# Replacements in a two-helix interface on a PDZ domain

The target is a PDZ domain-containing protein from an unclassified *Mesorhizobium*. PDZ domains are best known for gripping the tail ends of other proteins. The binder is a 74-residue minibinder. Every structure and every binding outcome below was computed; none was measured.

Target sequence: MELMVQLAEANTVSMRLIKGEGLLAGVVLTDISPDSAAYGRTDGAEIASVDPESNAAAAGLSAGDFIVSVDQHPVHSATQVAQSARRSDRLLLLGIFHGGGMQYVVVR

Starting binder sequence: MSREEELVEELMEENSGAVAEFARSVRRDLRQFRRMYGSEDVEIDAEDFLERQYEVFREFYRLEYEDEIEEALQ

Predicted starting complex, target first:
């Protein structure tokens, strides 16, 4: 009983999706899954999807990218990415890991 | 280069703290990148990478210091 509840809670947390707002409108974020090869190797959030008509898509963000910093500050969860993004309404400087490379992107 | 771009670069040079902060943030993120992709064959020279990211940072800095730039242009 206790083990099944803990497994369900862990799966629920690893499946949690957070919708970006403001400059990240159209982006769906998730925490890095315990089942992912990235788990324990990087902090931050994974981009689960990007609306192709969004400012984020225009800036070059794609599903599968990892966001590791916002405005030069490290982020450790999808919630933290969303919260950090709300502090700015003009632009965001994102540090991302994209396709085995690293780059910085401005979303505006 | 526009007058605004020249002024942004002058202010960045005068404010070495902002450039140092960007360099520190890039090196921190590079350490995380190396943990993620952990191959000795995947090397990024931090100085080369910083140089390539300079234009992105300049845009970010321009907006961070918009009031100072506006004042200087008057």
């Amino acid at each position: 009983m206790e083990l099944m509840v803990q497994l369900a809670e862990a799966n629920t947390v690893s499946m949690r999706l957070i919708k970006g707002e403001g400059l990240l409108a159209g982006v769906v974020l998730t925490d890095i899954s315990p089942d992912s090869a990235a788990y324990g190797r990087t902090d931050g959030a994974e981009i689960a999807s990007v609306d192709p008509e969004s400012n984020a898509a225009a800036a070059g963000l794609s599903a599968g990218d990892f966001i590791v910093s916002v405005d030069q500050h490290p982020v450790h969860s999808a919630t933290q990415v969303a919260q950090s993004a709300r502090r700015s309404d003009r632009l965001l400087l994102l540090g991302i890991f994209h396709g085995g490379g690293m780059q910085y992107v401005v979303v505006r | 280069m526009s007058r605004e771009e020249e002024l942004v670069e002058e202010l960045m040079e005068e404010n070495s703290g902002a450039v140092a902060e960007f360099a520190r943030s890039v090196r921190r993120d590079l350490r995380q990148f190396r943990r993620m992709y952990g191959s000795e064959d995947v090397e990024i020279d931090a100085e080369d990478f910083l140089e390539r990211q300079y234009e992105v940072f300049r845009e970010f800095y321009r907006l961070e210091y918009e009031d100072e730039i506006e004042e200087a242009l008057q």

In the starting model, the binder's second and third helices lie against the target. On helix 2, F33 covers the target's F97, G100, G101 and M102, while M36 reaches A38, T42, F66 and F97. Between them, Q32 hydrogen-bonds to T42 and to the backbone of D43. Nearer the start of that helix, D29 hydrogen-bonds to S69 and Y104, and R28 to the backbone of Q72.

Helix 3 supplies F49, Q53 and V56 around the target's M102 and Y104, then F60 and L63 near L91. The surface being covered is therefore largely greasy, with polar groups and exposed backbone at intervals. Each variant below was built on the best design available at that point, called the parent sequence.

## S25G/L63P

In simulations of the complex, the S25G/L63P variant was predicted to bind less favorably than the parent sequence, which was kept. S25, on helix 2, had touched the target's Q72; G25 instead made a hydrogen bond to Y104 through its own backbone. L63, on helix 3, had rested against L91, and P63 made no lasting contact. The lost greasy contact at L91 may have contributed, but the two changes cannot be separated.

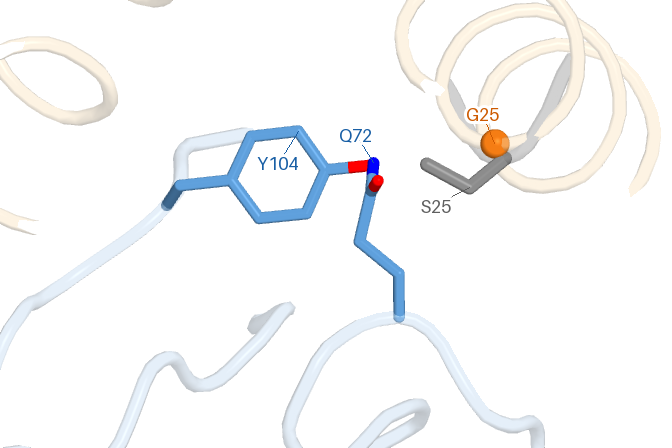
Close-up of S25G with the target's Q72 and Y104, showing the old side chain in gray, the new one in orange and target residues in blue. The close-ups each come from a single predicted structure, whose polar contacts are dashed; the text goes by what most predictions agree on, which may be fewer bonds.

## D29H/F57H

The interaction made by the D29H/F57H variant was predicted to lose much of its strength against the parent sequence, so neither histidine was carried forward. D29 had hydrogen-bonded to the target's S69 and Y104, whereas F57 on helix 3 had only grazed Q72. The variant's placement was too uncertain to read new contacts. Loss of the acidic group at 29 is a possible reason, though F57H changed too.

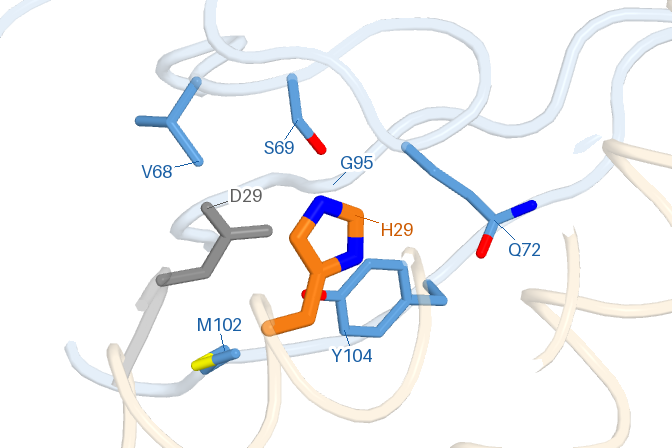
Close-up of D29H, laid onto the earlier design's pose, with the target's V68, S69, Q72, G95, M102 and Y104.

## L30I/R62E

Predicted consequence of L30I/R62E: weakened binding, and the parent sequence stayed in place. On helix 2, I30 still met the target's M102, as L30 had. On helix 3, neither R62 nor E62 held a lasting target contact. Q53 even gained contact with Q103, so the contacts do not explain the decline.

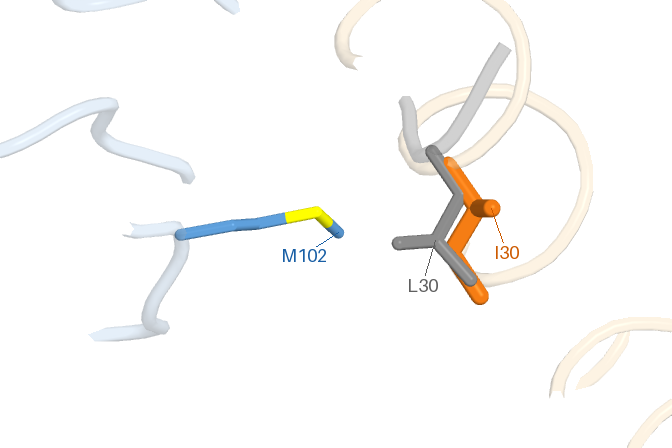
Close-up of L30I with the target's M102.

## D29E/Q32A/F60Y

D29E/Q32A/F60Y was predicted to be unfavorable for binding, and all three replacements were dropped. D29 had bonded to the target's S69 and Y104, and Q32 to T42 and the backbone of D43; F60, on helix 3, had sat against D71, L91 and L93. The new pose could not be trusted in detail. Alanine cannot form the side-chain hydrogen bonds that glutamine made, which may have hurt, but the shares of the other two changes remain unknown.

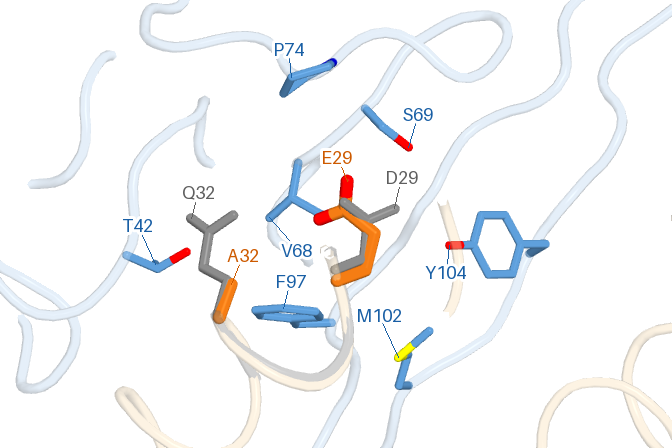
Close-up of D29E and Q32A with the target's T42, V68, S69, P74, F97, M102 and Y104.

## V56W

For the V56W variant, the predicted strength of binding shrank, and V56 was retained. This helix 3 residue touched the target's Y104 both before and after the replacement. Because this was a single change, the decline belongs to it. Tryptophan is much larger than valine, so crowding is a reasonable inference, though the listed contacts do not show it.

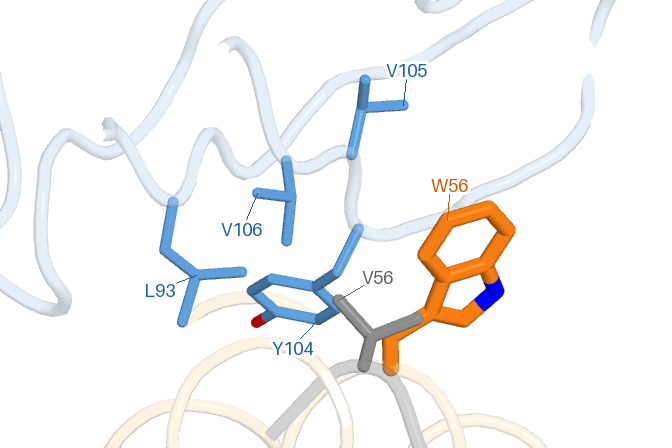
Close-up of V56W with the target's L93, Y104, V105 and V106.

## D29V/M36L/Q53I

In simulations of the complex, the D29V/M36L/Q53I variant was predicted to bind far less favorably than the parent sequence, which therefore remained unchanged. D29 had hydrogen-bonded to the target's S69 and Y104, and Q53, on helix 3, to the backbone of Y104. M36 had covered A38, T42, F66 and F97. No reliable new pose emerged. Valine and isoleucine cannot replace those side-chain hydrogen bonds, a likely but unisolated cost.

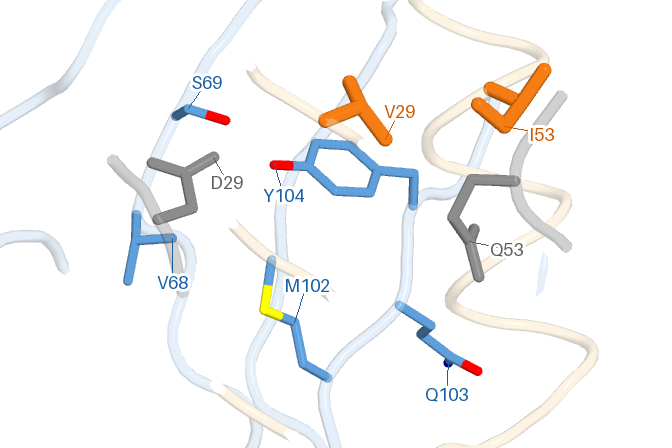
Close-up of D29V and Q53I, laid onto the earlier design's pose, with the target's V68, S69, M102, Q103 and Y104.

## L30M/Q32W

The interaction made by the L30M/Q32W variant was predicted to lose strength against the parent sequence, and neither replacement was kept. L30 had touched the target's M102. Its neighbor Q32 had bonded to T42 and the backbone of D43 while also lying against V68 and F97. The model gave no dependable view of the new contacts. Tryptophan's bulk and different polarity may suit Q32's mixed surroundings poorly, but L30M could also have contributed.

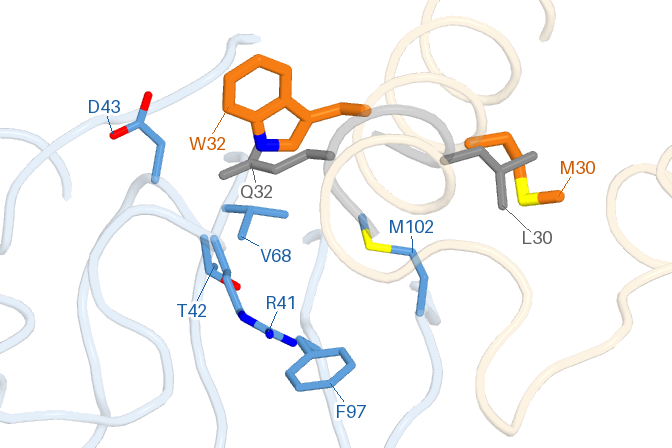
Close-up of L30M and Q32W with the target's R41, T42, D43, V68, F97 and M102.

## F33H/S39D

Predicted consequence of F33H/S39D: strengthened binding. Both replacements were carried forward into a new parent sequence. On helix 2, H33 kept F33's contacts with the target's F97 and M102 and added a hydrogen bond to the backbone of G100. In the following loop, S39 had no lasting contact, whereas D39 formed a salt bridge with R41. Added polar and charged contacts may explain the gain, but credit cannot be divided between the two.

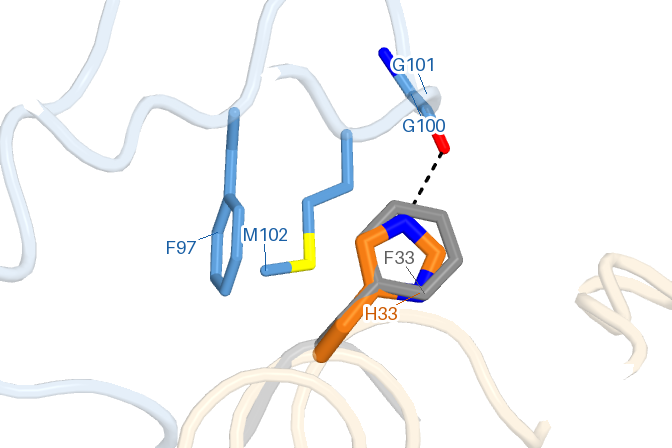
Close-up of F33H with the target's F97, G100, G101 and M102.

## S25Q/D29M

S25Q/D29M was predicted to be strongly unfavorable for binding, so S25 and D29 stayed. Q25 kept contact with the target's Q72 and added a hydrogen bond to its backbone. M29 touched more residues than D29 had, including V68, G95 and F97, but lost the hydrogen bonds to S69 and Y104. Methionine's inability to replace the carboxylate may have outweighed its extra greasy contact. Contacts from F22, Q32 and F49 also disappeared.

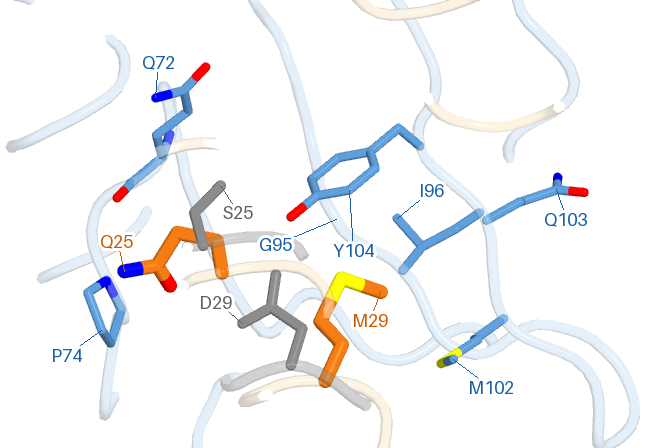
Close-up of S25Q and D29M with the target's Q72, P74, G95, I96, M102, Q103 and Y104.

## A18E/M36A/I44V

For the A18E/M36A/I44V variant, the predicted strength of binding grew by a large margin, and all three replacements joined the parent sequence. E18, on helix 2, only grazed the target's Q72. A36 gave up M36's contacts with A38, T42, F66 and F97, keeping a slight touch on R41. V44, in the loop, lost I44's faint contact with M102. Elsewhere, F22 gained Y104, H33 gained G101 and F57 gained L93. Alanine's smaller size may have eased the fit, but the three changes were not tested apart.

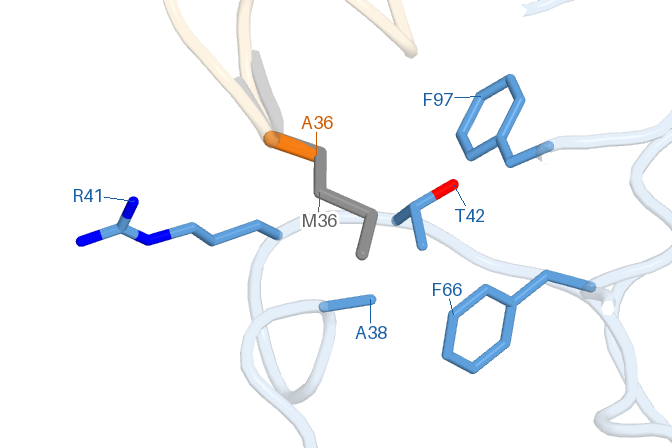
Close-up of M36A with the target's A38, R41, T42, F66 and F97.

## L30D/F49Y

In simulations of the complex, the L30D/F49Y variant was predicted to bind far less favorably than the parent sequence, and both earlier residues were retained. L30 on helix 2 and F49 on helix 3 had each met the target's M102. The new contacts could not be read with confidence. Placing a charged aspartate beside greasy M102 is a plausible cause, though F49Y changed the same neighborhood.

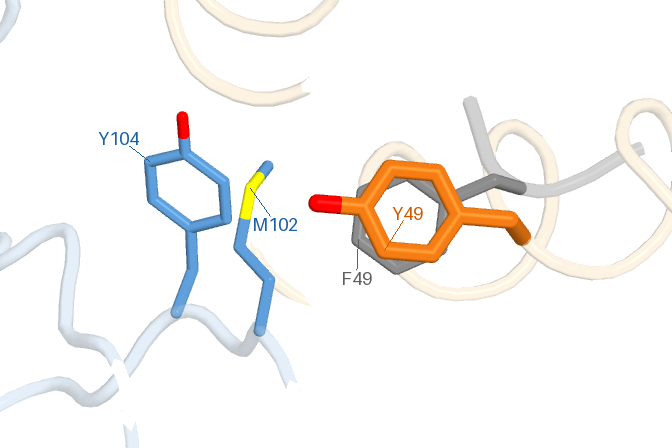
Close-up of F49Y, laid onto the earlier design's pose, with the target's M102 and Y104.

## V26M

The interaction made by the V26M variant was predicted to lose much of its strength against the parent sequence, so V26 remained. Both side chains touched the target's Y104 from helix 2. Q53 gained contact with Q103 and a hydrogen bond to the backbone of Y104, but R28 lost its hydrogen bond to the backbone of Q72. The decline belongs to V26M alone; methionine's greater length may have disturbed the surrounding fit.

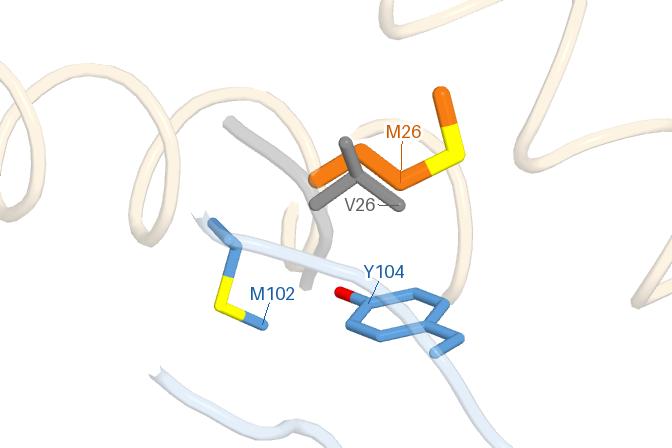
Close-up of V26M with the target's M102 and Y104.

## R35K/F49A/L63F

Predicted consequence of R35K/F49A/L63F: severely weakened binding, with no replacement retained. K35, like R35, only skimmed the target's R41. On helix 3, A49 lost F49's contact with M102, and F63 lost L63's contacts with L91 and R108. Alanine's small size probably explains the first loss. How much each change cost is unresolved.

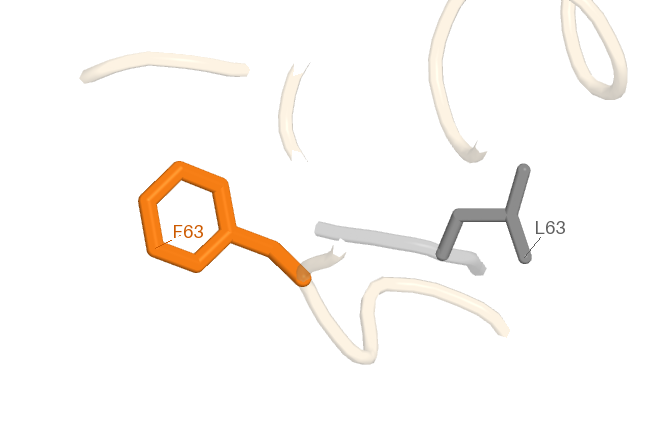
Close-up of L63F, with the old binder laid onto the new pose and no target residue close enough to be drawn.

## L30F/R35E/F60W

L30F/R35E/F60W was predicted to be strongly unfavorable for binding, and the parent sequence was kept. F30 still met the target's M102, E35 still only skimmed R41, and W60 retained F60's contacts with L91, L93 and V106. Yet R28 lost its hydrogen bond to the backbone of Q72, and D29 lost contact with M102. The larger aromatic groups may have upset the fit, but the contacts do not identify which change was responsible.

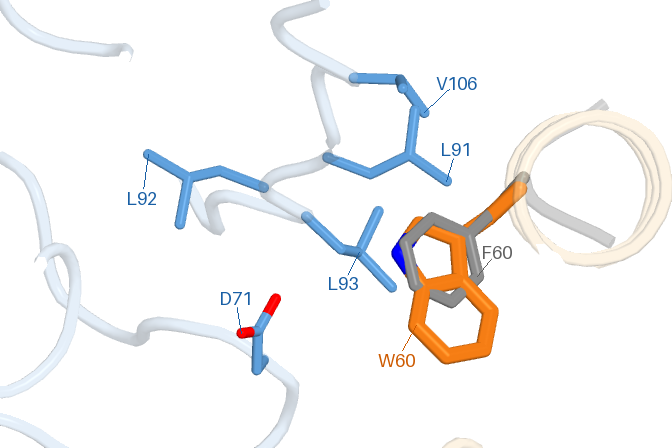
Close-up of F60W with the target's D71, L91, L92, L93 and V106.

## R28Y/Q32M/V56I

For the R28Y/Q32M/V56I variant, the predicted strength of binding shrank greatly, and none of the replacements was adopted. Y28 kept contact with the target's P74 but lost R28's hydrogen bond to the backbone of Q72. M32 lost Q32's hydrogen bonds to T42 and the backbone of D43. I56 still touched Y104. The missing polar contacts are a likely contributor, without showing which replacement cost most.

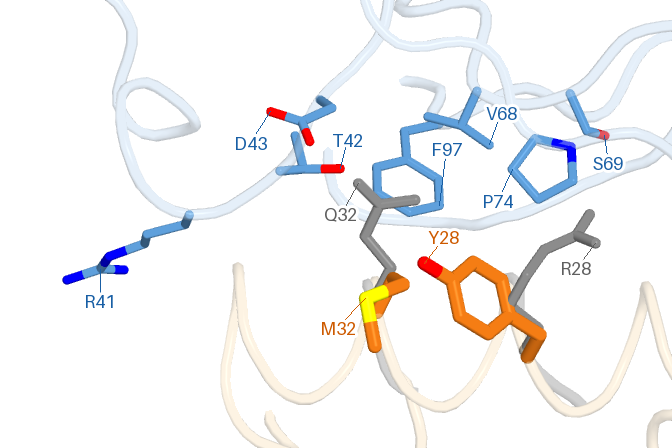
Close-up of R28Y and Q32M with the target's R41, T42, D43, V68, S69, P74 and F97.

## Q32R/H33F

In simulations of the complex, the Q32R/H33F variant was predicted to bind about as favorably as the parent sequence, which was left unchanged with Q32 and H33. R32 exchanged the hydrogen bond to the target's T42 for a salt bridge with D43 and bonds to the backbones of D43, V68 and V75. F33 lost H33's hydrogen bond to the backbone of G100 but regained contact with G100 itself. Arginine's charge may have offset other losses, though only the pair's combined effect is known.

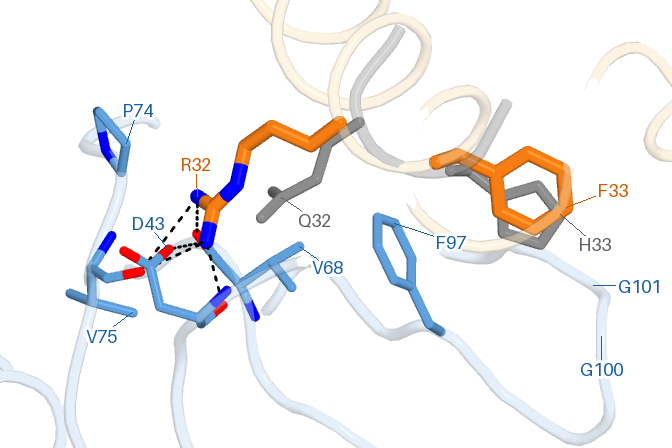
Close-up of Q32R and H33F with the target's D43, V68, P74, V75, F97, G100 and G101.

## F60Y

The interaction made by the F60Y variant was predicted to gain strength over the parent sequence, and Y60 was carried forward. On helix 3, Y60 kept F60's contacts with the target's L91 and L93, lost V106, and gained both contact and a hydrogen bond with D71. Tyrosine's added hydroxyl group, which lets an aromatic side chain also hydrogen-bond, probably helped. As a single change, F60Y earns the credit here; its earlier appearance came alongside D29E and Q32A.

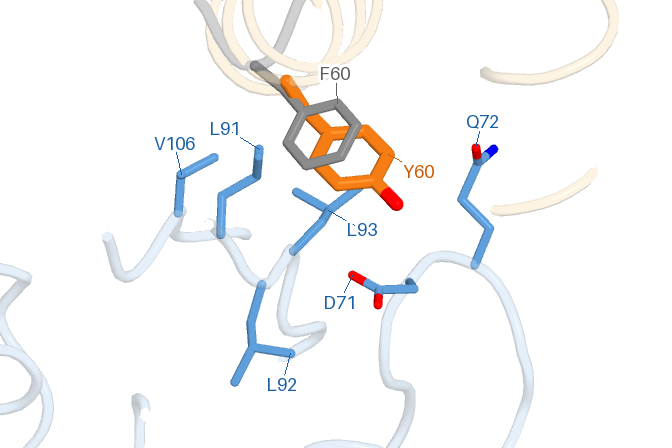
Close-up of F60Y with the target's D71, Q72, L91, L92, L93 and V106.

## S25L/D29E/A36V

Predicted consequence of S25L/D29E/A36V: severely weakened binding, so the parent sequence stood. L25 touched the target's Q72 and Y104 but lost S25's hydrogen bond to Q72. E29 preserved D29's listed contacts, and V36 reached R41 and T42 as well as A38. F57, however, lost L93 and Y104. Leucine's lack of a polar group may have mattered, but the contacts do not settle the cause.

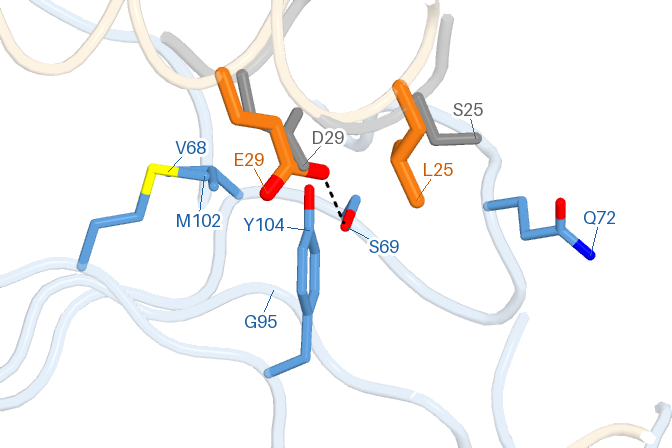
Close-up of S25L and D29E with the target's V68, S69, Q72, G95, M102 and Y104.

## The final design

The best predicted design was the parent sequence carrying A18E, F33H, M36A, S39D, I44V and F60Y. It was predicted to bind far better than the starting design, with a confidently modelled interface.

Final binder sequence: MSREEELVEELMEENSGEVAEFARSVRRDLRQHRRAYGDEDVEVDAEDFLERQYEVFREYYRLEYEDEIEEALQ

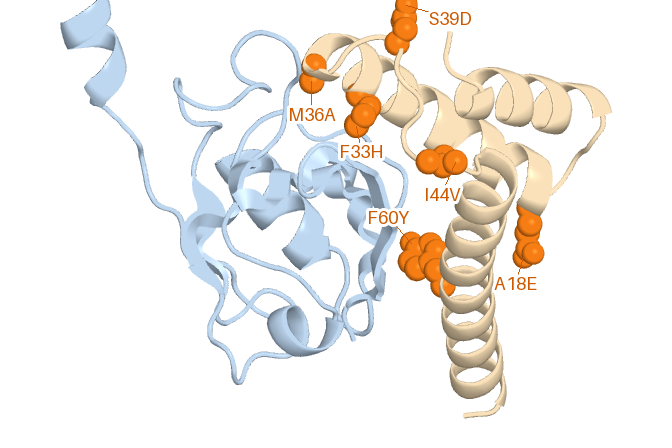
The whole final complex, with the target in pale blue, the binder in pale orange and side chains that differ from the start as orange spheres.

## What this target wants from a binder

The predictions favor a greasy two-helix interface with polar groups at specific points. On helix 2, V26 and L30 serve the target's Y104 and M102. V26M was predicted to be costly on its own; every change at L30 came with others and fared worse in the predictions, so leucine is the safer choice, not a proven requirement.

They also favor keeping D29 for S69 and Y104, R28 for the backbone of Q72, and Q32 for T42 and the backbone of D43. Every variant that changed D29 was predicted to decline, but always with other changes present. Arginine at 32 was tolerated alongside H33F, so that position may accept another polar side chain.

Histidine at 33 and alanine at 36 belong to combinations with improved predictions, but neither effect was isolated. At 36, more contact did not reliably mean stronger predicted binding.

On helix 3, tyrosine at 60 has the clearest support: its aromatic ring meets L91 and L93, while its polar group reaches D71. V56 is favored over bulky tryptophan. F49 near M102 and L63 near L91 and R108 also look worth keeping, though their replacements were never tested alone. The broad caution is against trading well-placed polar groups for greasy bulk, or judging a replacement by its number of contacts.